Side-chain changes in a minibinder for a lipoyl-binding domain-containing protein

The target, a lipoyl-binding domain-containing protein from a Crocinitomicaceae bacterium: MIKAAYNKTTHLELSQDAISKMEIVKINIEDNTVNLRIGNNKYHCKLLKKYPEENSYFIKVNGTLIELEKKNHYSDIISKISKYTNSDQKINKLVSPMPGLILEIQTKAGEKVKKDEPLIILEAMKMENVLCSPVDGIIREILVNTKQTVEKNSVLIKFDT

The starting design, a 94-residue minibinder: GPPPRVEVRVRLEIDGEVYEFEVDMPEPEDDEPLVWAQRLARAVIAAFRRRRGRRGPASAEDLRVYAAVAVAALLVRLTAEELEELARRRRRRQ

The predicted pose of the binder on its target:
Amino acid sequence: MIKAAYNKTTHLELSQDAISKMEIVKINIEDNTVNLRIGNNKYHCKLLKKYPEENSYFIKVNGTLIELEKKNHYSDIISKISKYTNSDQKINKLVSPMPGLILEIQTKAGEKVKKDEPLIILEAMKMENVLCSPVDGIIREILVNTKQTVEKNSVLIKFDT
Amino acid sequence: GPPPRVEVRVRLEIDGEVYEFEVDMPEPEDDEPLVWAQRLARAVIAAFRRRRGRRGPASAEDLRVYAAVAVAALLVRLTAEELEELARRRRRRQ
């Protein structure tokens, strides 16, 4: 049963209406602050620390501390190699990048999804991993259930393209 | 070829509680900074809501968290000049 994983209305409301109405009110370059308005809500933001060589950043937004770290293990090399291959790879499935436990499935068979839409939450090494769609497409089949363990490269979802 | 993979670790501290997620998504080489920020924030809020046991419409807390992550992701991607240009463009549209 995969009904518990689906709530598409919530992420659509957050993504489209909130950000489309963003207005930058004030920027202060000297202390790395930005004041924003999204609808009727105001945000005071400060870039606290910046470690570009580690792709790591610390930002405070209205009292919420956020740390972002982008891990690009071999991504630059792989991206360059991919540009020079002759074969078109047809991406028609989502596979697990690691062994883990399926915590939640956020889609259902027949649903139209966009690239980068969150589809599955996987627990691996005591951390929740959000697996996003690799393509625009339609969910053909979901091959796993919540509470199911999977191995690296297990096929989780097949798409119609 | 296959799109390159990127992992983004996101750590949130809200009212003394720490939430940590890892987002595995295709590399956003050609995305606008706003689109990239939206995509990351959507992924984070999906995991955050699950951790909080939330279903149904977005709560005020959900909107706050989504906006905070999206804004943080945007600020990481833009220079000061780009932020000022974005502010000028948005004001002209209003």

The site was broad. The binder's first strand paired with target L65 to K71, and its second with target E128 and V130. Its first helix reached target L103, E104, D116 and I121, its second lay against a largely hydrophobic face including target L36, Y43, C45 and V61, and its third met target I24, I27 and I29.

All structures and binding outcomes here were computed, not measured. Each variant was made from the parent, meaning the best design up to that point.

Versus the starting design, R5K/E27P was predicted to be the weaker binder. Binder R5, in the first strand, had only grazed target S75, while loop residue E27 had formed a salt bridge with target K70. Proline cannot supply that charge and restricts the backbone, either of which may have mattered. The variant could not be placed reliably on the target, so its contacts were unknown.

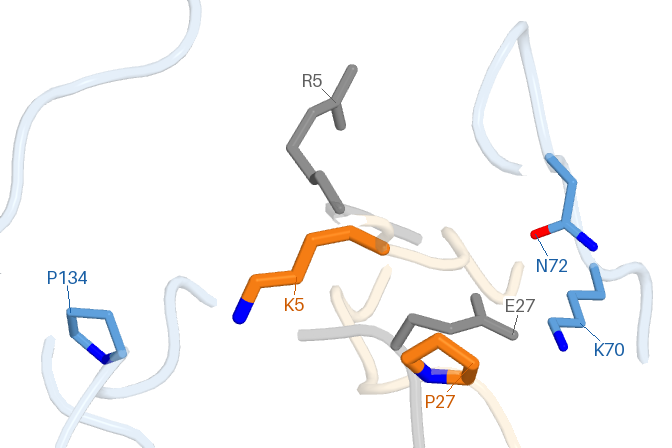
R5K/E27P near target K70, N72 and P134, with old side chains gray, new ones orange and target residues blue. Throughout, dashed lines are the polar contacts of just the one model drawn; some don't hold up in repeat predictions, and the text doesn't count them.

For E20Y/L83N, the predicted binding verdict was unfavorable. Binder E20, in the second strand, had little contact with target M127, whereas L83 in the third helix had rested on target I27. Asparagine is a poor partner for isoleucine, which offers a possible explanation, but this variant also lacked a dependable position on the target.

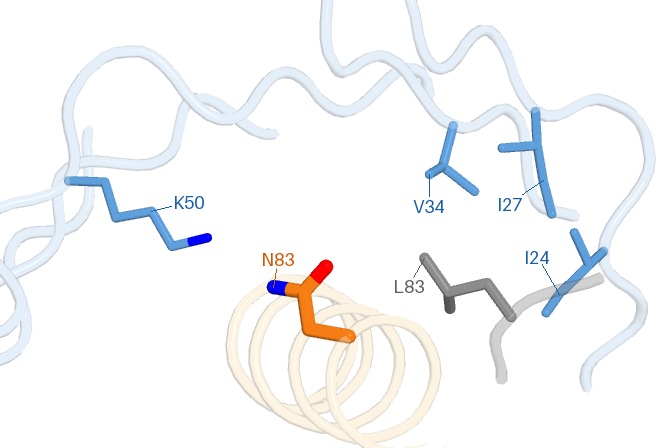
L83N near target I24, I27, V34 and K50.

Of the parent and G1P/E29R, the better predicted binder was the parent. Neither of these binder loop positions touched the target consistently, before or after substitution, so the contacts did not explain the loss.

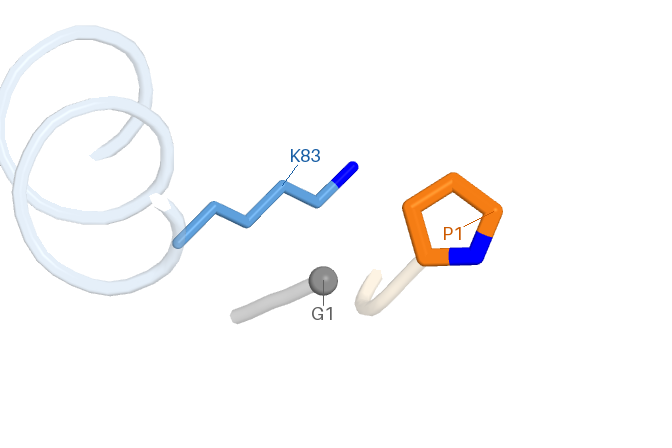
G1P near target K83.

Against the parent, F21N/A67W was expected to bind about equally well. In the binder's second strand, N21 lost the packing that phenylalanine had made on target E128. In its second helix, W67 kept alanine's contact with target Y43 and also reached A18 and I38. The binder shifted, gaining salt bridges but losing a backbone hydrogen bond to target L65. Gains and losses may have cancelled, and the parent was retained.

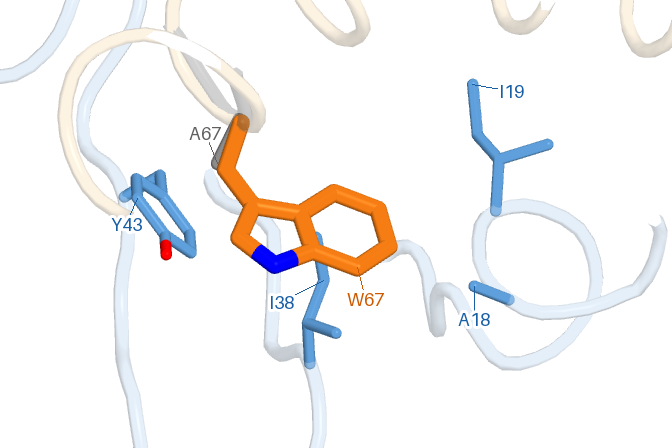
A67W among target A18, I19, I38 and Y43.

With E22A/R50F, the predicted effect on binding was favorable. In the binder's second strand, A22 gave up a salt bridge to target K71 and contact with M127, but kept the backbone hydrogen bonds to E128 and V130 and now touched N129. In the first helix, F50 lost arginine's salt bridges to target E104 and E128 while still packing on L103, E104 and I121. An aromatic ring plausibly suited that leucine and isoleucine, although the two substitutions were not separated. Binder R5, D24 and P26 also gained contacts along target L131 to P134. This variant became the parent.

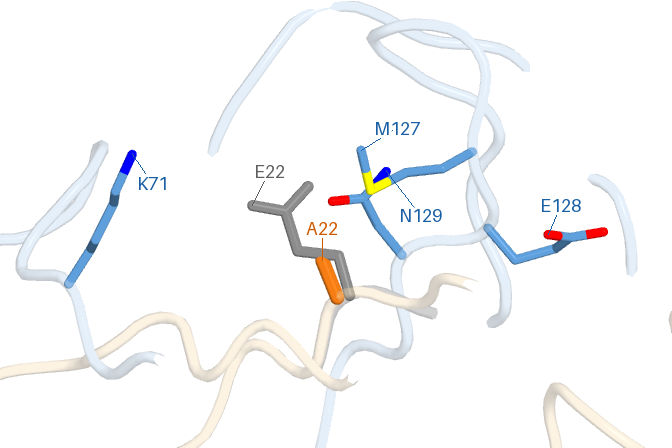
E22A beside target K71, M127, E128 and N129.

Between the new parent and V10A, neither was predicted to bind clearly better. Binder V10, in the first strand, had packed on target L68, and alanine only brushed E67 and L68. That packing therefore seemed dispensable, perhaps because backbone pairing held the strand. The parent kept its valine.

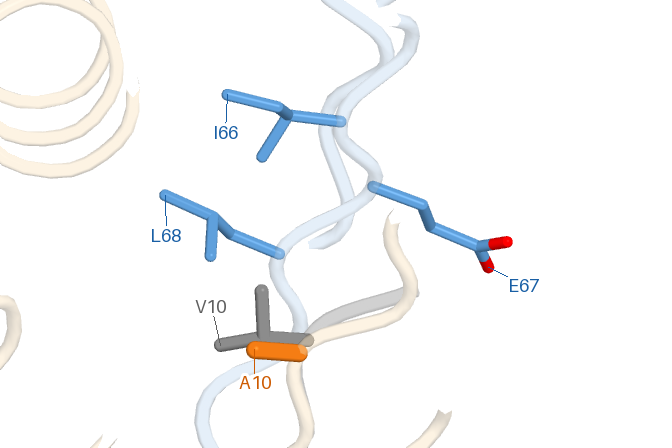
V10A beside target I66, E67 and L68.

Compared with the parent, E13M/R42F was probably the weaker binder in the prediction. Binder M13, in the first strand, kept its backbone hydrogen bond to target L65 and added packing there. In the first helix, R42 had scarcely reached target P118, while F42 lay against H11. Elsewhere, however, binder R5 and D24 lost their hydrogen bonds to target C132, which may have outweighed the added packing.

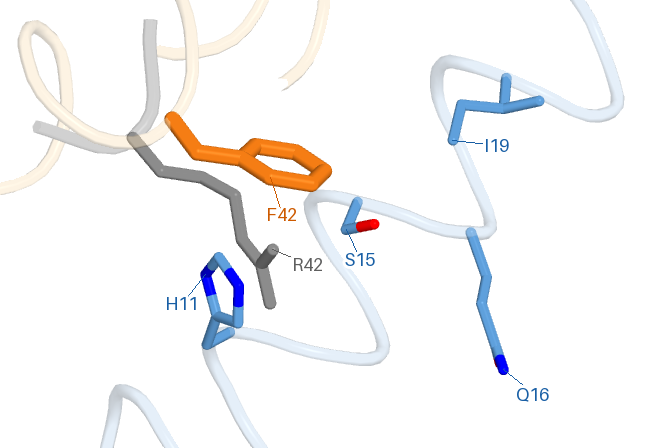
R42F near target H11, S15, Q16 and I19.

For R39E/F50R, both in the binder's first helix, the computed verdict was unfavorable. R39 had packed on target D116 and formed a salt bridge with it. Glutamate, which shares the charge of D116, made no lasting contact. R50 kept the packing on target L103, E104 and I121 and recovered its salt bridges to E104 and E128. Charge repulsion, loss of the ring, or both could have been responsible.

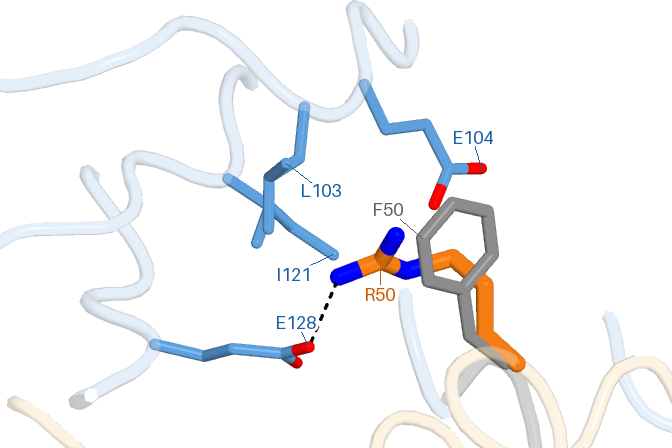
F50R among target L103, E104, I121 and E128.

Of the parent and R5G/L63A, the parent was expected to bind better. Binder R5 had hydrogen-bonded to target S75 and the backbone of C132, whereas glycine only skimmed K71 and H73. In the second helix, L63 had packed on target L14, a contact that alanine lost. The binder shifted, and its D24 lost backbone bonds to target V130 and C132. Trimming these side chains may have removed anchors for the strand pairing.

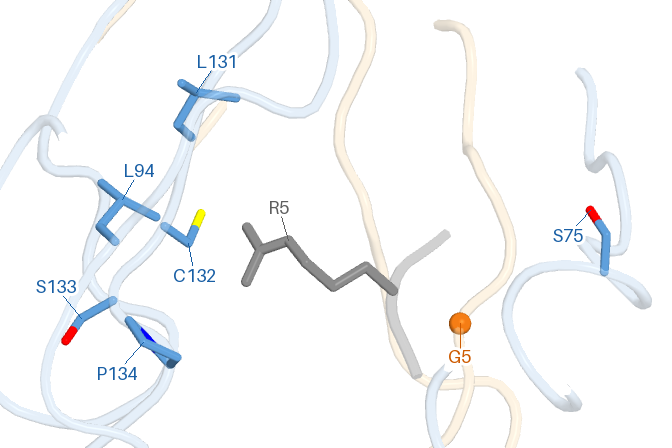
R5G near target S75, L94 and L131 to P134.

Versus the parent, A70Q was predicted to be an equally good binder. Alanine in the binder's second helix had packed on target I19, while glutamine made only glancing contact with L14 and I19. The position apparently tolerated a longer, polar side chain, but the substitution was not carried forward.

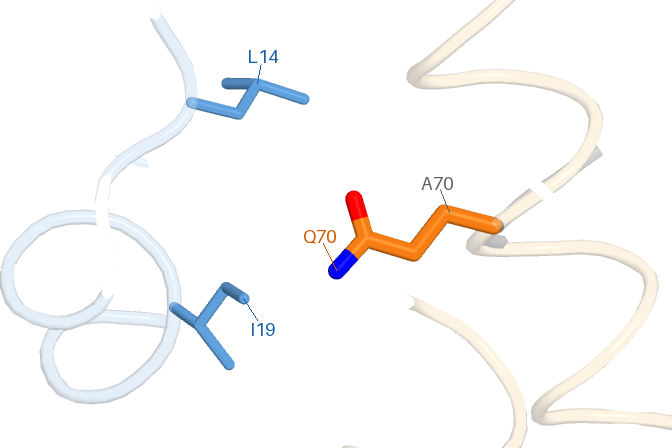
A70Q beside target L14 and I19.

For A67P, the predicted binding verdict was favorable. Both alanine and proline, in the binder's second helix, packed on target Y43, so no new partner explained the gain. Proline rings often sit well against aromatic rings, and proline can rigidify the early part of a helix; either effect might have contributed. This variant became the parent.

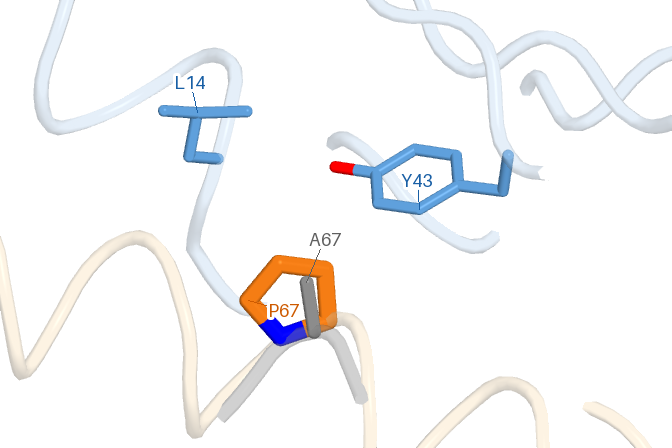
A67P beside target L14 and Y43.

Between this parent and E7P/Y66F, the better predicted binder was the parent. Binder E7, in the first strand, had made a backbone hydrogen bond with target K71 and packed on H73. Proline, which has no backbone NH to donate, lost both contacts. In the second helix, Y66 had rested on target L14 and S15, but phenylalanine found no stable partner. Disrupted strand pairing was a plausible cause, though both positions lost contacts.

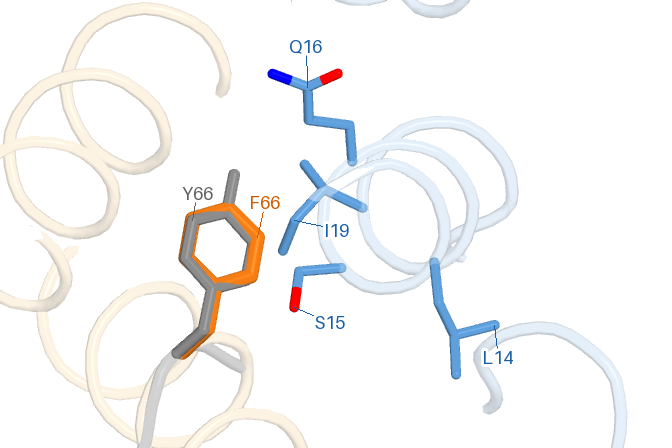
Y66F near target L14, S15, Q16 and I19.

Against the parent, F50S/R90Q was expected to bind more weakly. Binder S50 hydrogen-bonded to target E104 and packed on it, but no longer reached L103 or I121. In the third helix, R90 had lacked a consistent partner, and glutamine only grazed target S20, M22 and E23. Uncovering the hydrophobic patch seemed the likelier cost, although it was not tested alone.

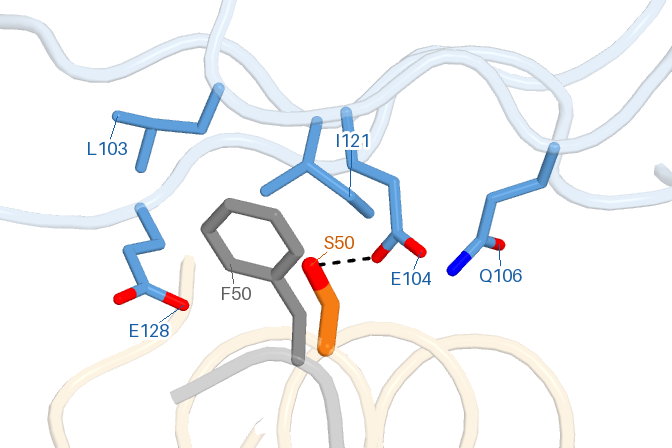
F50S near target L103, E104, Q106, I121 and E128.

With Q38D/V71I, the computed binding verdict was favorable. Position 38, in the binder's first helix, stayed marginal, exchanging a light touch on target Q16 for one on I19. In the second helix, V71 had packed on target L36 and C45, and isoleucine also reached I38, Y43 and V61. One extra carbon appeared to fill this hydrophobic pocket more completely, though a contribution from Q38D could not be excluded. Both substitutions entered the parent.

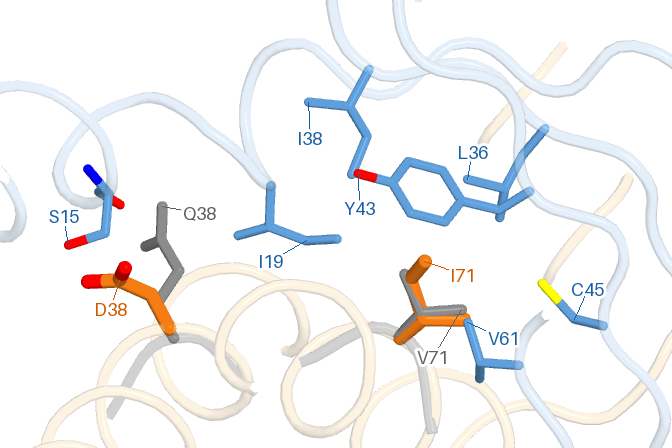
V71I and Q38D with target S15, I19, L36, I38, Y43, C45 and V61.

Of the updated parent and M25G/A43P, the parent was predicted to bind better. Binder M25, in the second strand, had packed on target D116 and C132, while glycine hardly reached C132. In the first helix, P43 sat more closely on target V130 and C132 than alanine had. However, glycine tends to loosen a strand and proline to distort the middle of a helix, so either could have offset that packing.

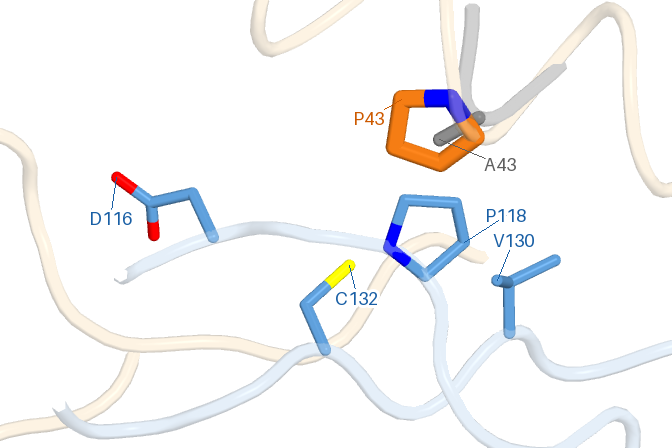
A43P near target D116, P118, V130 and C132.

Versus the parent, R39F/F50R was predicted to be a far weaker binder. Binder F39 still packed on target D116, but offered no positive charge to complement it. R50 formed a salt bridge with target E104 and a hydrogen bond to the backbone of L103, yet lost the ring's packing on L103 and I121. The binder's second strand also lost contacts with target M127 and E128. Again, polar bonds at position 50 did not rescue the variant, though the blame could not be divided.

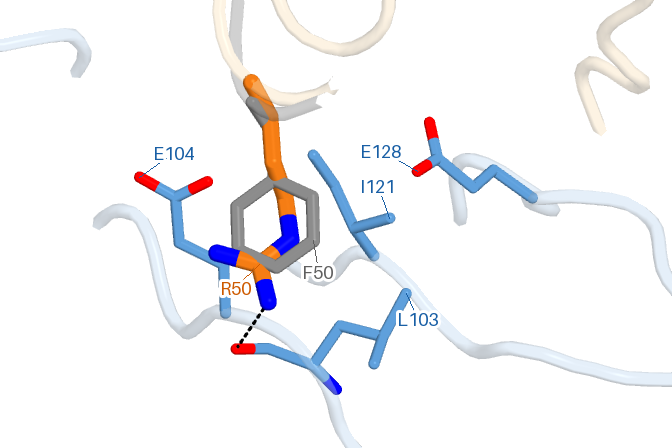
F50R beside target L103, E104, I121 and E128.

For R11Y/A87V, the predicted verdict was strongly unfavorable. Binder Y11, in the first strand, kept the backbone hydrogen bond with target E67 and added packing on it. In the third helix, V87 touched target I24 just as alanine had. These local contacts did not explain so large a drop. Removing a positive charge beside E67 may have mattered, as may contacts lost elsewhere with target P97, E128 and C132.

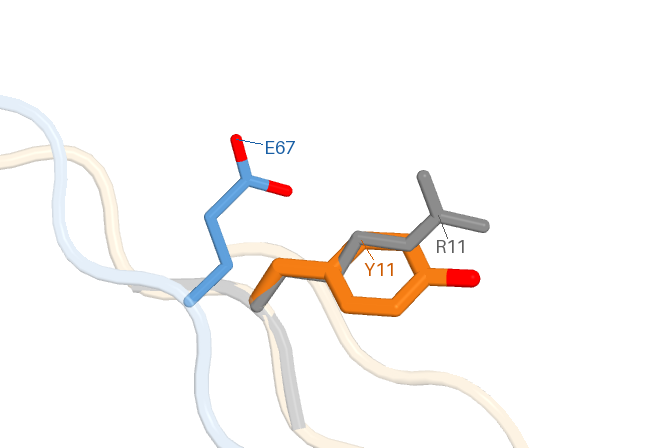
R11Y beside target E67.

The best design overall carried E22A/Q38D/R50F/A67P/V71I. It was predicted to bind far better than the starting design, with a confidently modelled interface.

Its sequence: GPPPRVEVRVRLEIDGEVYEFAVDMPEPEDDEPLVWADRLARAVIAAFRFRRGRRGPASAEDLRVYPAVAIAALLVRLTAEELEELARRRRRRQ

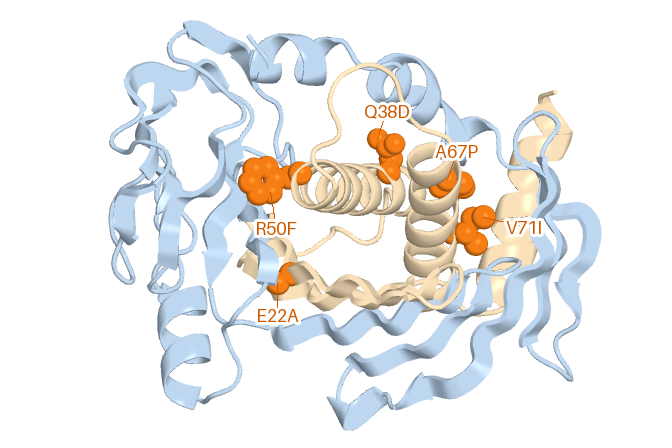
The final complex, with the target pale blue, the binder pale orange and side chains that differ from the start as orange spheres.

The predictions favored a binder that paired its strands with two stretches of the target. Binder positions 7, 9, 11 and 13 bonded through the backbone to target K71, E69, E67 and L65, while 22 and 24 did so with E128, V130 and C132. Alanine sufficed at 10 and 22. Arginine at 5 added a bond to target C132, which several variants with weaker predicted binding lost.

On the binder's helices, the predictions favored hydrophobic side chains fitted to their sites: phenylalanine at 50 over target L103 and I121, proline at 67 against Y43, and isoleucine at 71 among L36, I38, Y43, C45 and V61. Only the proline was tested alone. They also supported keeping binder L63 and L83 against target L14 and I27, and binder R11 and R39 beside target E67 and D116.

The changes to avoid, judging from paired substitutions, were polar residues at binder position 50, proline or glycine in the paired strands, and proline in the middle of the first helix. An added salt bridge or packing contact was not enough to improve predicted binding when the surrounding interface lost its hold.